The target was a bacterial Smr domain-containing protein, and the sequence used may represent just one domain of it.

Target sequence: MKLKKLDLHGIKHQEVDRMVENFIFLNQADVPLEIVCGNSQRMIDLVIEVLIRVECQDYEQIRFGTVIIRKL

The binder was a nanobody, a single antibody domain with three binding loops (CDR1, CDR2 and CDR3) on a supporting framework.

Starting design: QVQLQESGGGLVQAGGSLRLSCAASGSLSSTDTVGWYRQAPGKQREFVAISLTERTLYAGSVKGRFTISRDNAKNTVYLQMNSLEPEDTAVYYCNVNGPGGNYWGQGTQVTVSA

The predicted pose of the binder on its target:
Amino acid sequence: MKLKKLDLHGIKHQEVDRMVENFIFLNQADVPLEIVCGNSQRMIDLVIEVLIRVECQDYEQIRFGTVIIRKL
Amino acid sequence: QVQLQESGGGLVQAGGSLRLSCAASGSLSSTDTVGWYRQAPGKQREFVAISLTERTLYAGSVKGRFTISRDNAKNTVYLQMNSLEPEDTAVYYCNVNGPGGNYWGQGTQVTVSA
């Protein structure tokens, strides 16, 4: 079974907050969710900032640039 | 695989200070996110401080009073807590999250008496 995925490759850093928040809002009933940040530590940090702001209960970077949200 | 051990908690009077330490059993990567969370009895675990690559974030209730720091040579994360208030009473947890996994310590109790 494939997880619902948000792929942030090529997305401008200024759009990340809105895109990640919208993805979570629309899919929160379908955890676990996958966010692909690519090879950018800046993108990973921006995603984590959103997760902290929305009070995500359980997330994990399972490999460089890939974050799994397990519980919201 | 990383094991985390918190220390430095205890009983302190309001207005006092404590420094928490979190020793990691393995090397911490610069890409690891390190942070501190706390949980008071009957409450949800809440964010206290997190160290990202280029900045730190603090909960509004602790900003200006608490400081997170990191010593990668010692594989240790610190939380300096100043001007403590009874509302800071909680079990404090260290967290490390990165490509190698998501790790939590067992927690250290901080109790601030009036």

Residues are numbered sequentially along each chain, not by an antibody convention. All structures and binding outcomes here were computed rather than measured.

The site on the target had two parts. A helical face presented Q41, the acidic D45 and E49, and the hydrophobic I48 and I52. Beside it lay the strand residues Q57, Y59, E60, Q61, I62 and R63, followed by F64 in a loop. In the starting design, the binder's CDR2 covered the helical face, joined by T31 of CDR1 and F47 of the framework, while CDR3 and the framework residue R45 met the strand region. Each variant carried a single change to the running best, initially the starting design, and was compared with it.

## Variant 1: R55K

Changing R55 in the binder's CDR2 to lysine lowered the predicted affinity. The arginine had rested against the target's E49 and formed a salt bridge with it. Lysine keeps the positive charge, but it is a little shorter and ends in a compact amino group, whereas arginine has a broad, flat tip that can donate hydrogen bonds in several directions. The variant could not be placed reliably on the target, so whether the bridge survived was unknown. The change was dropped.

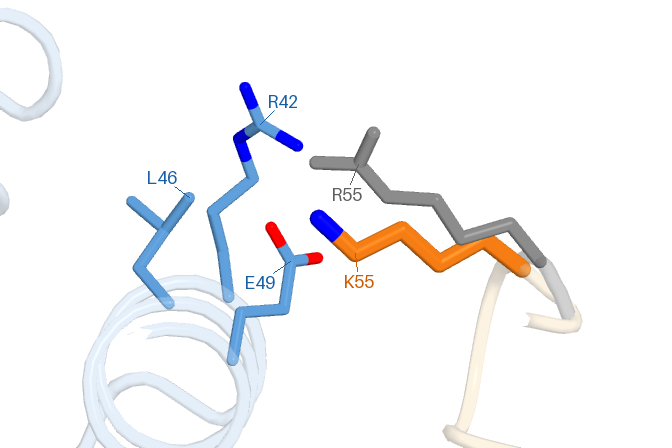
R55K laid onto the earlier design's pose, with the old side chain in gray, the new one in orange and the target's R42, L46 and E49 in blue. Each close-up shows one of several predicted models, with close polar atoms joined by dashes; the discussion ignores those that don't recur across predictions.

## Variant 2: R55Y

Tyrosine at the same binder position, R55Y, brought a large predicted loss. Its hydroxyl can donate a hydrogen bond, but its rigid, neutral ring offers no counter-charge to the target's E49. No dependable binding arrangement emerged. Removing the salt bridge was a likely cause, perhaps compounded by the ring's bulk, and R55 stayed.

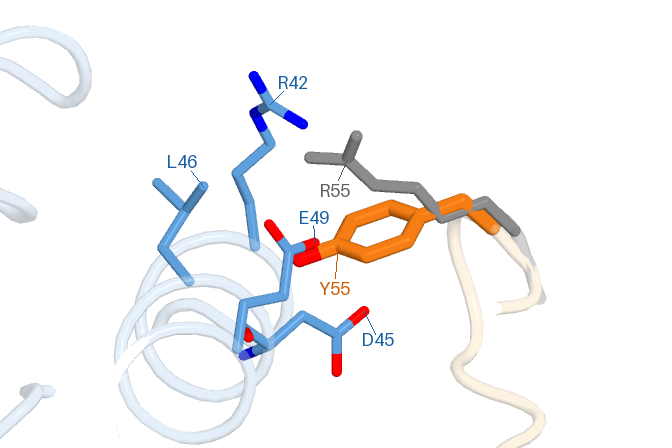
R55Y superimposed on the earlier design's pose, near the target's R42, D45, L46 and E49.

## Variant 3: L52F

With L52F in CDR2, the modelled interaction became much weaker. The binder's leucine had nestled against the target's D45, I48 and E49, in the middle of the helical face. Phenylalanine is also hydrophobic, but larger and flatter, and the variant's position on the target was uncertain. The result suggested a space that suited leucine's shape and had little room for a ring. Leucine was retained.

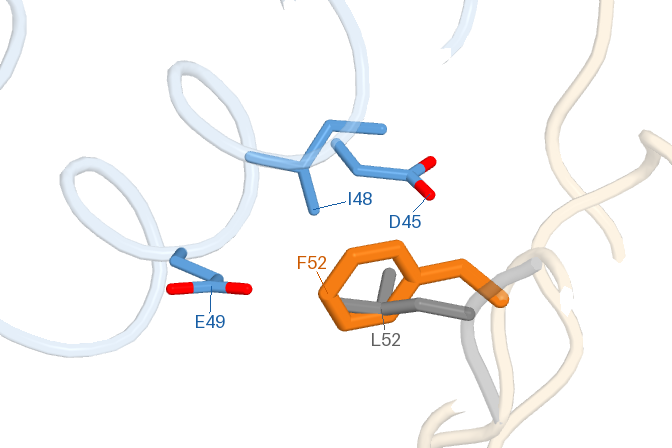
L52F laid onto the earlier design's pose, beside the target's D45, I48 and E49.

## Variant 4: R55V

The CDR2 change R55V left the predicted affinity far lower. Valine is short, branched and nonpolar, so it could supply neither arginine's charge nor its reach toward the target's E49. Again the complex was poorly defined. Since a small neutral residue had fared as badly as a large one, the missing charge seemed a better explanation than bulk. The starting design remained the running best.

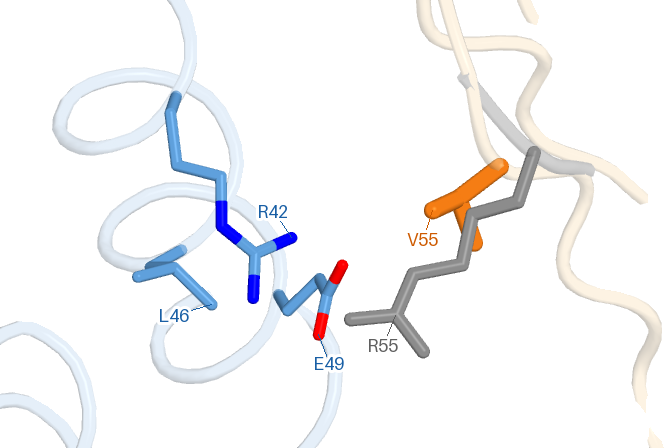
R55V shown in the earlier design's pose, with the target's R42, L46 and E49.

## Variant 5: I50T

Replacing the binder's I50, in CDR2, with threonine gave a predicted loss. The isoleucine had made a hydrophobic contact with the target's I52. Threonine has similar branching but is smaller and carries a hydroxyl, so it probably covered this nonpolar surface less well. The prediction did not settle on a binding geometry, and the change was discarded.

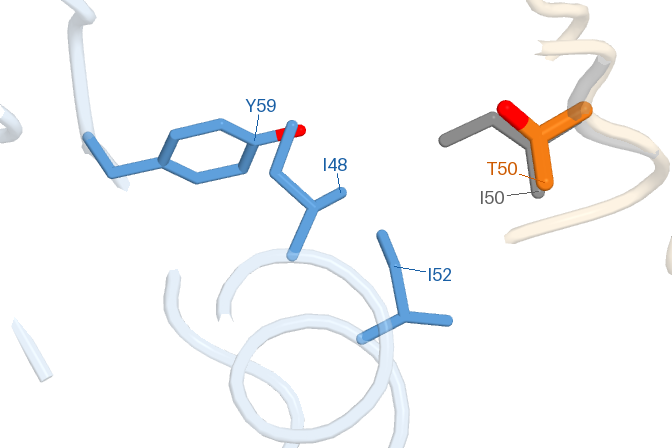
I50T overlaid on the earlier design's pose, near the target's I48, I52 and Y59.

## Variant 6: I50R

Arginine at that position, I50R, also weakened the modelled interaction. It put a long, charged side chain where isoleucine had met the target's I52, and no trustworthy placement was found. Burying a charge is costly unless a partner compensates for it. With a smaller and a larger polar residue both unfavorable, the position appeared to prefer a hydrophobic side chain, and I50 was kept.

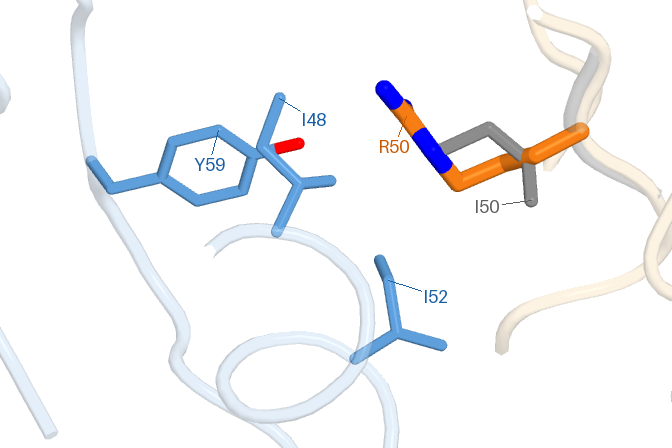
I50R placed in the earlier design's pose, alongside the target's I48, I52 and Y59.

## Variant 7: G101N

For G101N, in the binder's CDR3, the predicted affinity was lower. The glycine had only grazed the target's E60, and the variant's binding geometry was unresolved, so the contacts did not explain the loss. Glycine allows backbone shapes that most residues resist, and the loop may have relied on that freedom. The running best was unchanged.

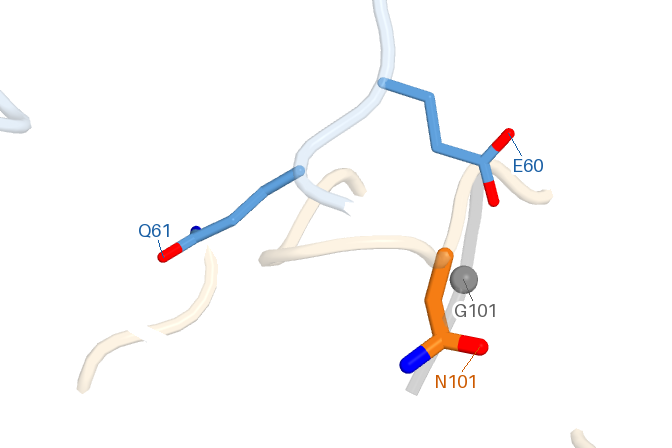
G101N laid onto the earlier design's pose, near the target's E60 and Q61.

## Variant 8: T33S

The change T33S in CDR1 produced a large predicted gain. The binder's threonine had brushed the target's I48, and the serine made an equally faint contact with the target's Y59. Neither contact accounted for so large an effect. Serine is threonine without its methyl group, and removing that group may have let the neighboring loops settle more comfortably against the target. This variant became the running best.

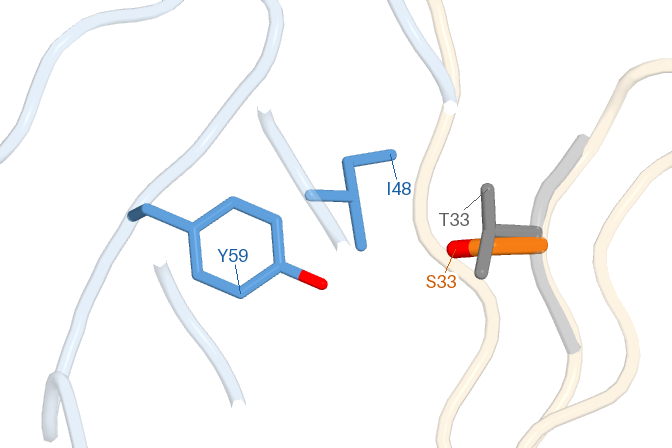
Close-up of T33S with the target's I48 and Y59.

## Variant 9: R55K

When R55K was made in the design carrying S33, the modelled interaction again grew weaker. This time the contacts could be read: lysine lay against the target's E49 and formed a salt bridge, as arginine had. The difference may have lain in the geometry of that bridge, though the contacts did not show it. R55 was retained.

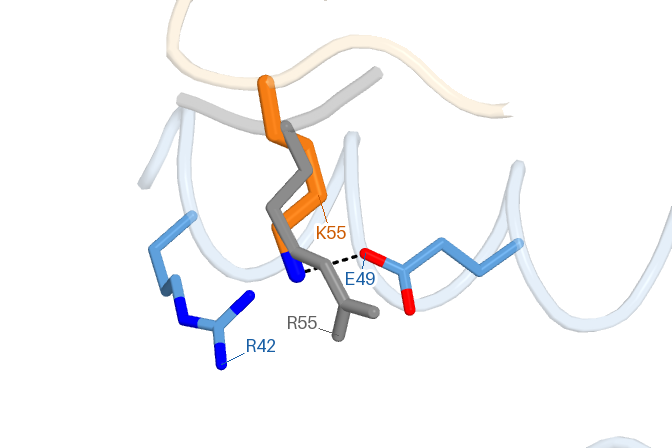
Close-up of R55K with the target's R42 and E49.

## Variant 10: R55Q

Glutamine in place of the binder's R55 caused a large predicted loss, and the variant's placement was unreliable. Glutamine is fairly long and can form hydrogen bonds, but it cannot make a salt bridge with the target's E49. Aromatic, aliphatic and polar neutral residues had now all cost more than lysine, which pointed to positive charge as the main requirement. The change was not adopted.

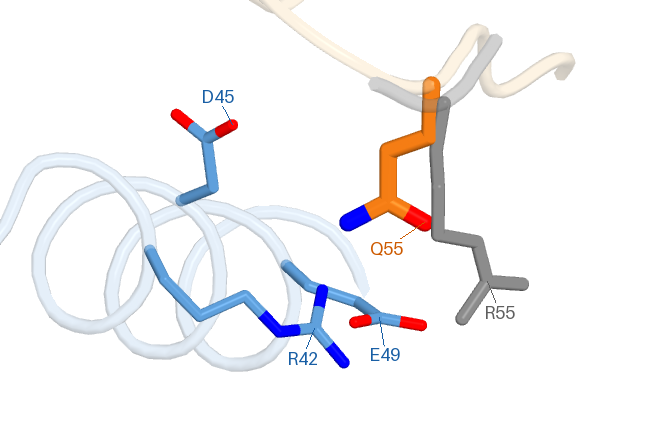
Close-up of R55Q with the target's R42, D45 and E49.

## Variant 11: N97K

With N97K in CDR3, the predicted affinity was higher. The asparagine had leaned on the target's Y59 and hydrogen bonded to its backbone. Lysine kept the contact but lost the bond, and the binder's N102 also lost its hydrogen bond to that backbone. In exchange, the framework's Y37 came to rest against the target's Q57, and the framework's R45 gained a hydrogen bond to the same residue.

Lysine's long hydrocarbon stem can lie along a tyrosine, and its charge may have suited the target's nearby E60, although no salt bridge was seen. The benefit could not be assigned to one contact. K97 joined S33 in the running best.

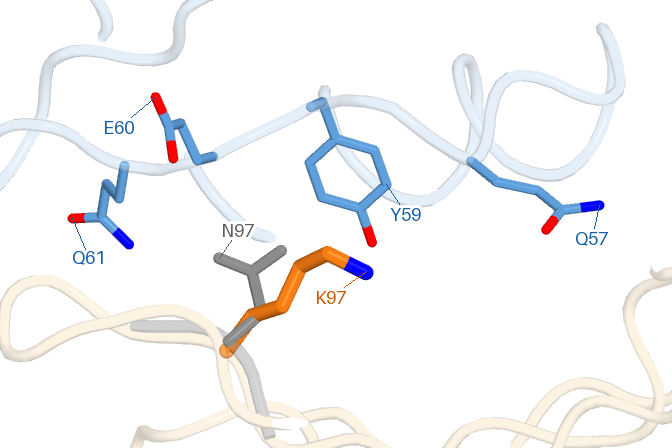
Close-up of N97K with the target's Q57, Y59, E60 and Q61.

## Variant 12: P99R

The CDR3 change P99R made the modelled interaction far weaker. The binder's proline had fitted against the target's Q61, R63 and F64, and the variant had no well-defined position on the target. Arginine removed a compact ring that also stiffens the backbone, and it probably brought a positive charge close to the target's R63. Either effect could have contributed. Proline stayed.

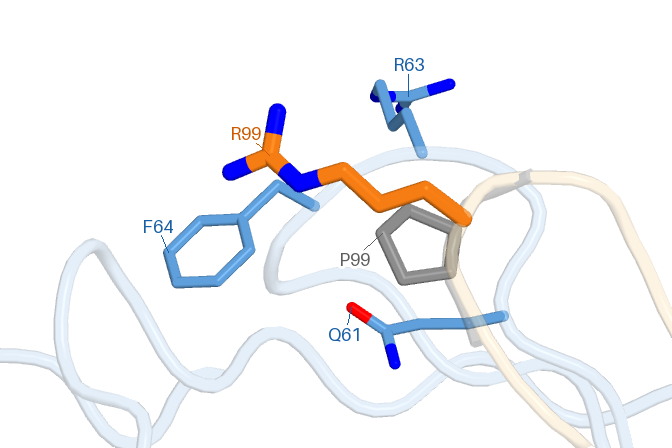
P99R superimposed on the earlier design's pose, by the target's Q61, R63 and F64.

## Variant 13: L57Q

Changing L57 in the binder's CDR2 to glutamine lowered the predicted affinity. Both side chains lay against the target's E49, but contacts shifted elsewhere. The binder's R55 came close to the like-charged R42 of the target, and the binder's Y37 and R45 lost their contact and hydrogen bonds, respectively, with the target's Q57. Leucine's nonpolar bulk may have helped to hold the binder in a favorable orientation, and it was kept.

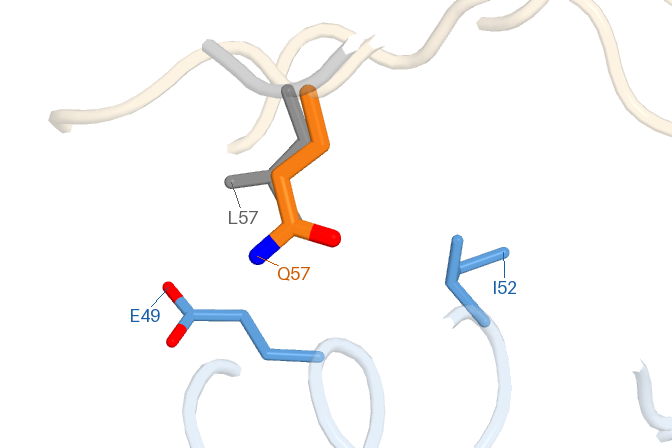
Close-up of L57Q with the target's E49 and I52.

## Variant 14: G98Q

G98Q, in CDR3, strengthened the modelled interaction. Like the glycine before it, the glutamine made only marginal contact with the target's Q61. However, the binder's G100 gained a backbone-to-backbone hydrogen bond with Q61, while the binder's Y37 contact and an R45 hydrogen bond with the target's Q57 were lost. The benefit was probably indirect, with glutamine favoring a loop shape that could pair with the target's strand. Q98 was carried forward with S33 and K97.

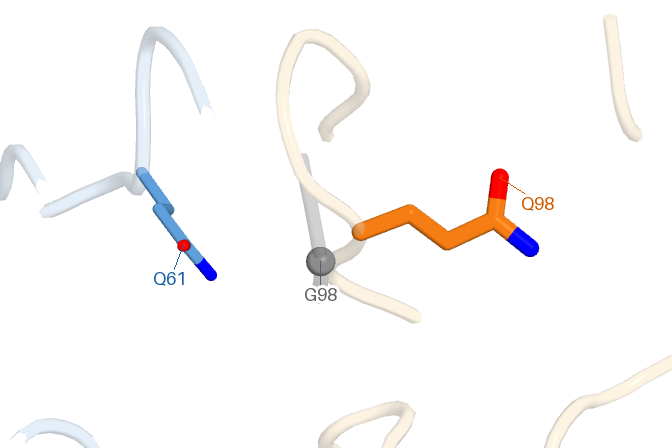
Close-up of G98Q with the target's Q61.

## Variant 15: R55K

In this new running best, R55K left the predicted affinity about the same. Lysine preserved both the close contact and the salt bridge with the target's E49. The same change had been unfavorable in earlier designs, so its cost evidently depended on the rest of the binder. Lysine offered no advantage, and arginine remained.

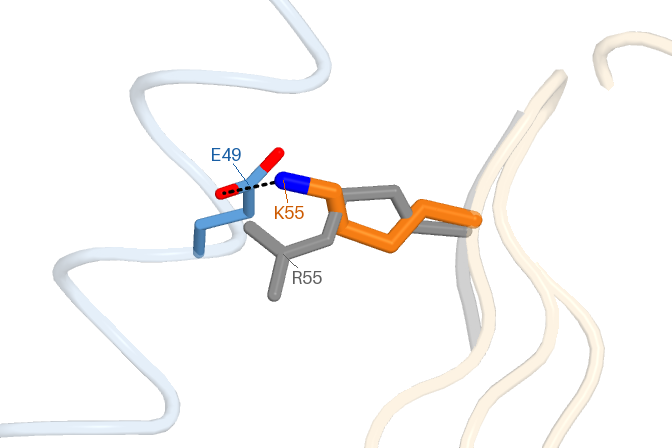
Close-up of R55K with the target's E49.

## Variant 16: Q98W

Tryptophan at the binder's position 98, Q98W, led to a large predicted loss. Glutamine had scarcely reached the target's Q61, and the variant could not be positioned with any certainty, so direct contacts offered no explanation. If this position acted through the shape of CDR3, a bulky ring system may have disturbed a conformation that glutamine supported. Q98 was retained.

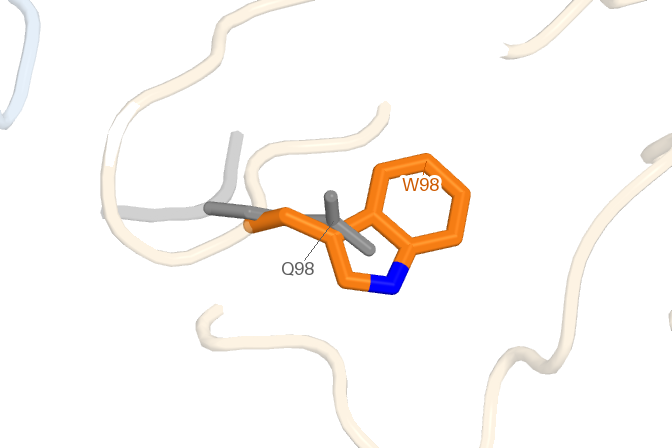
Q98W laid onto the earlier design's pose, with no target residue close enough to be drawn.

## The final design

The best design overall was variant 14, which carried T33S, N97K and G98Q. Its predicted affinity was far higher than that of the starting design, and its interface was modelled with confidence.

Final sequence: QVQLQESGGGLVQAGGSLRLSCAASGSLSSTDSVGWYRQAPGKQREFVAISLTERTLYAGSVKGRFTISRDNAKNTVYLQMNSLEPEDTAVYYCNVKQPGGNYWGQGTQVTVSA

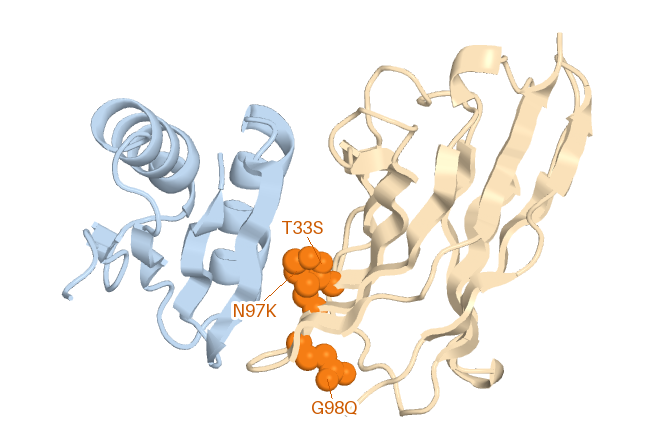
The whole final complex, with the target in pale blue, the binder in pale orange and the side chains that differ from the start as orange spheres.

## What the predictions favored

On the helical face, the predictions favored a positive charge at binder position 55 opposite the target's E49. Arginine was the most dependable, lysine matched it only in the final design, and every neutral residue tried was costly. Around it they favored aliphatic side chains: binder I50 against target I52, binder L52 against target D45 and I48, and binder L57 against target E49 and I52. Polar replacements at 50 and 57 and an aromatic ring at 52 were changes to avoid. The binder's T31 against Q41, F47 against I52 and T53 hydrogen bonded to D45 also belonged to the interface, but were never varied.

Along the strand region, the predictions favored binder K97 against the target's Y59 and E60, and binder P99 against Q61, R63 and F64, with the binder's G100 bonded to the Q61 backbone and its N102 resting on E60. They disfavored arginine at 99, tryptophan at 98 and asparagine at 101. Finally, they favored the small serine at 33 and glutamine at 98, residues that hardly met the target themselves and probably helped by positioning the ones that did.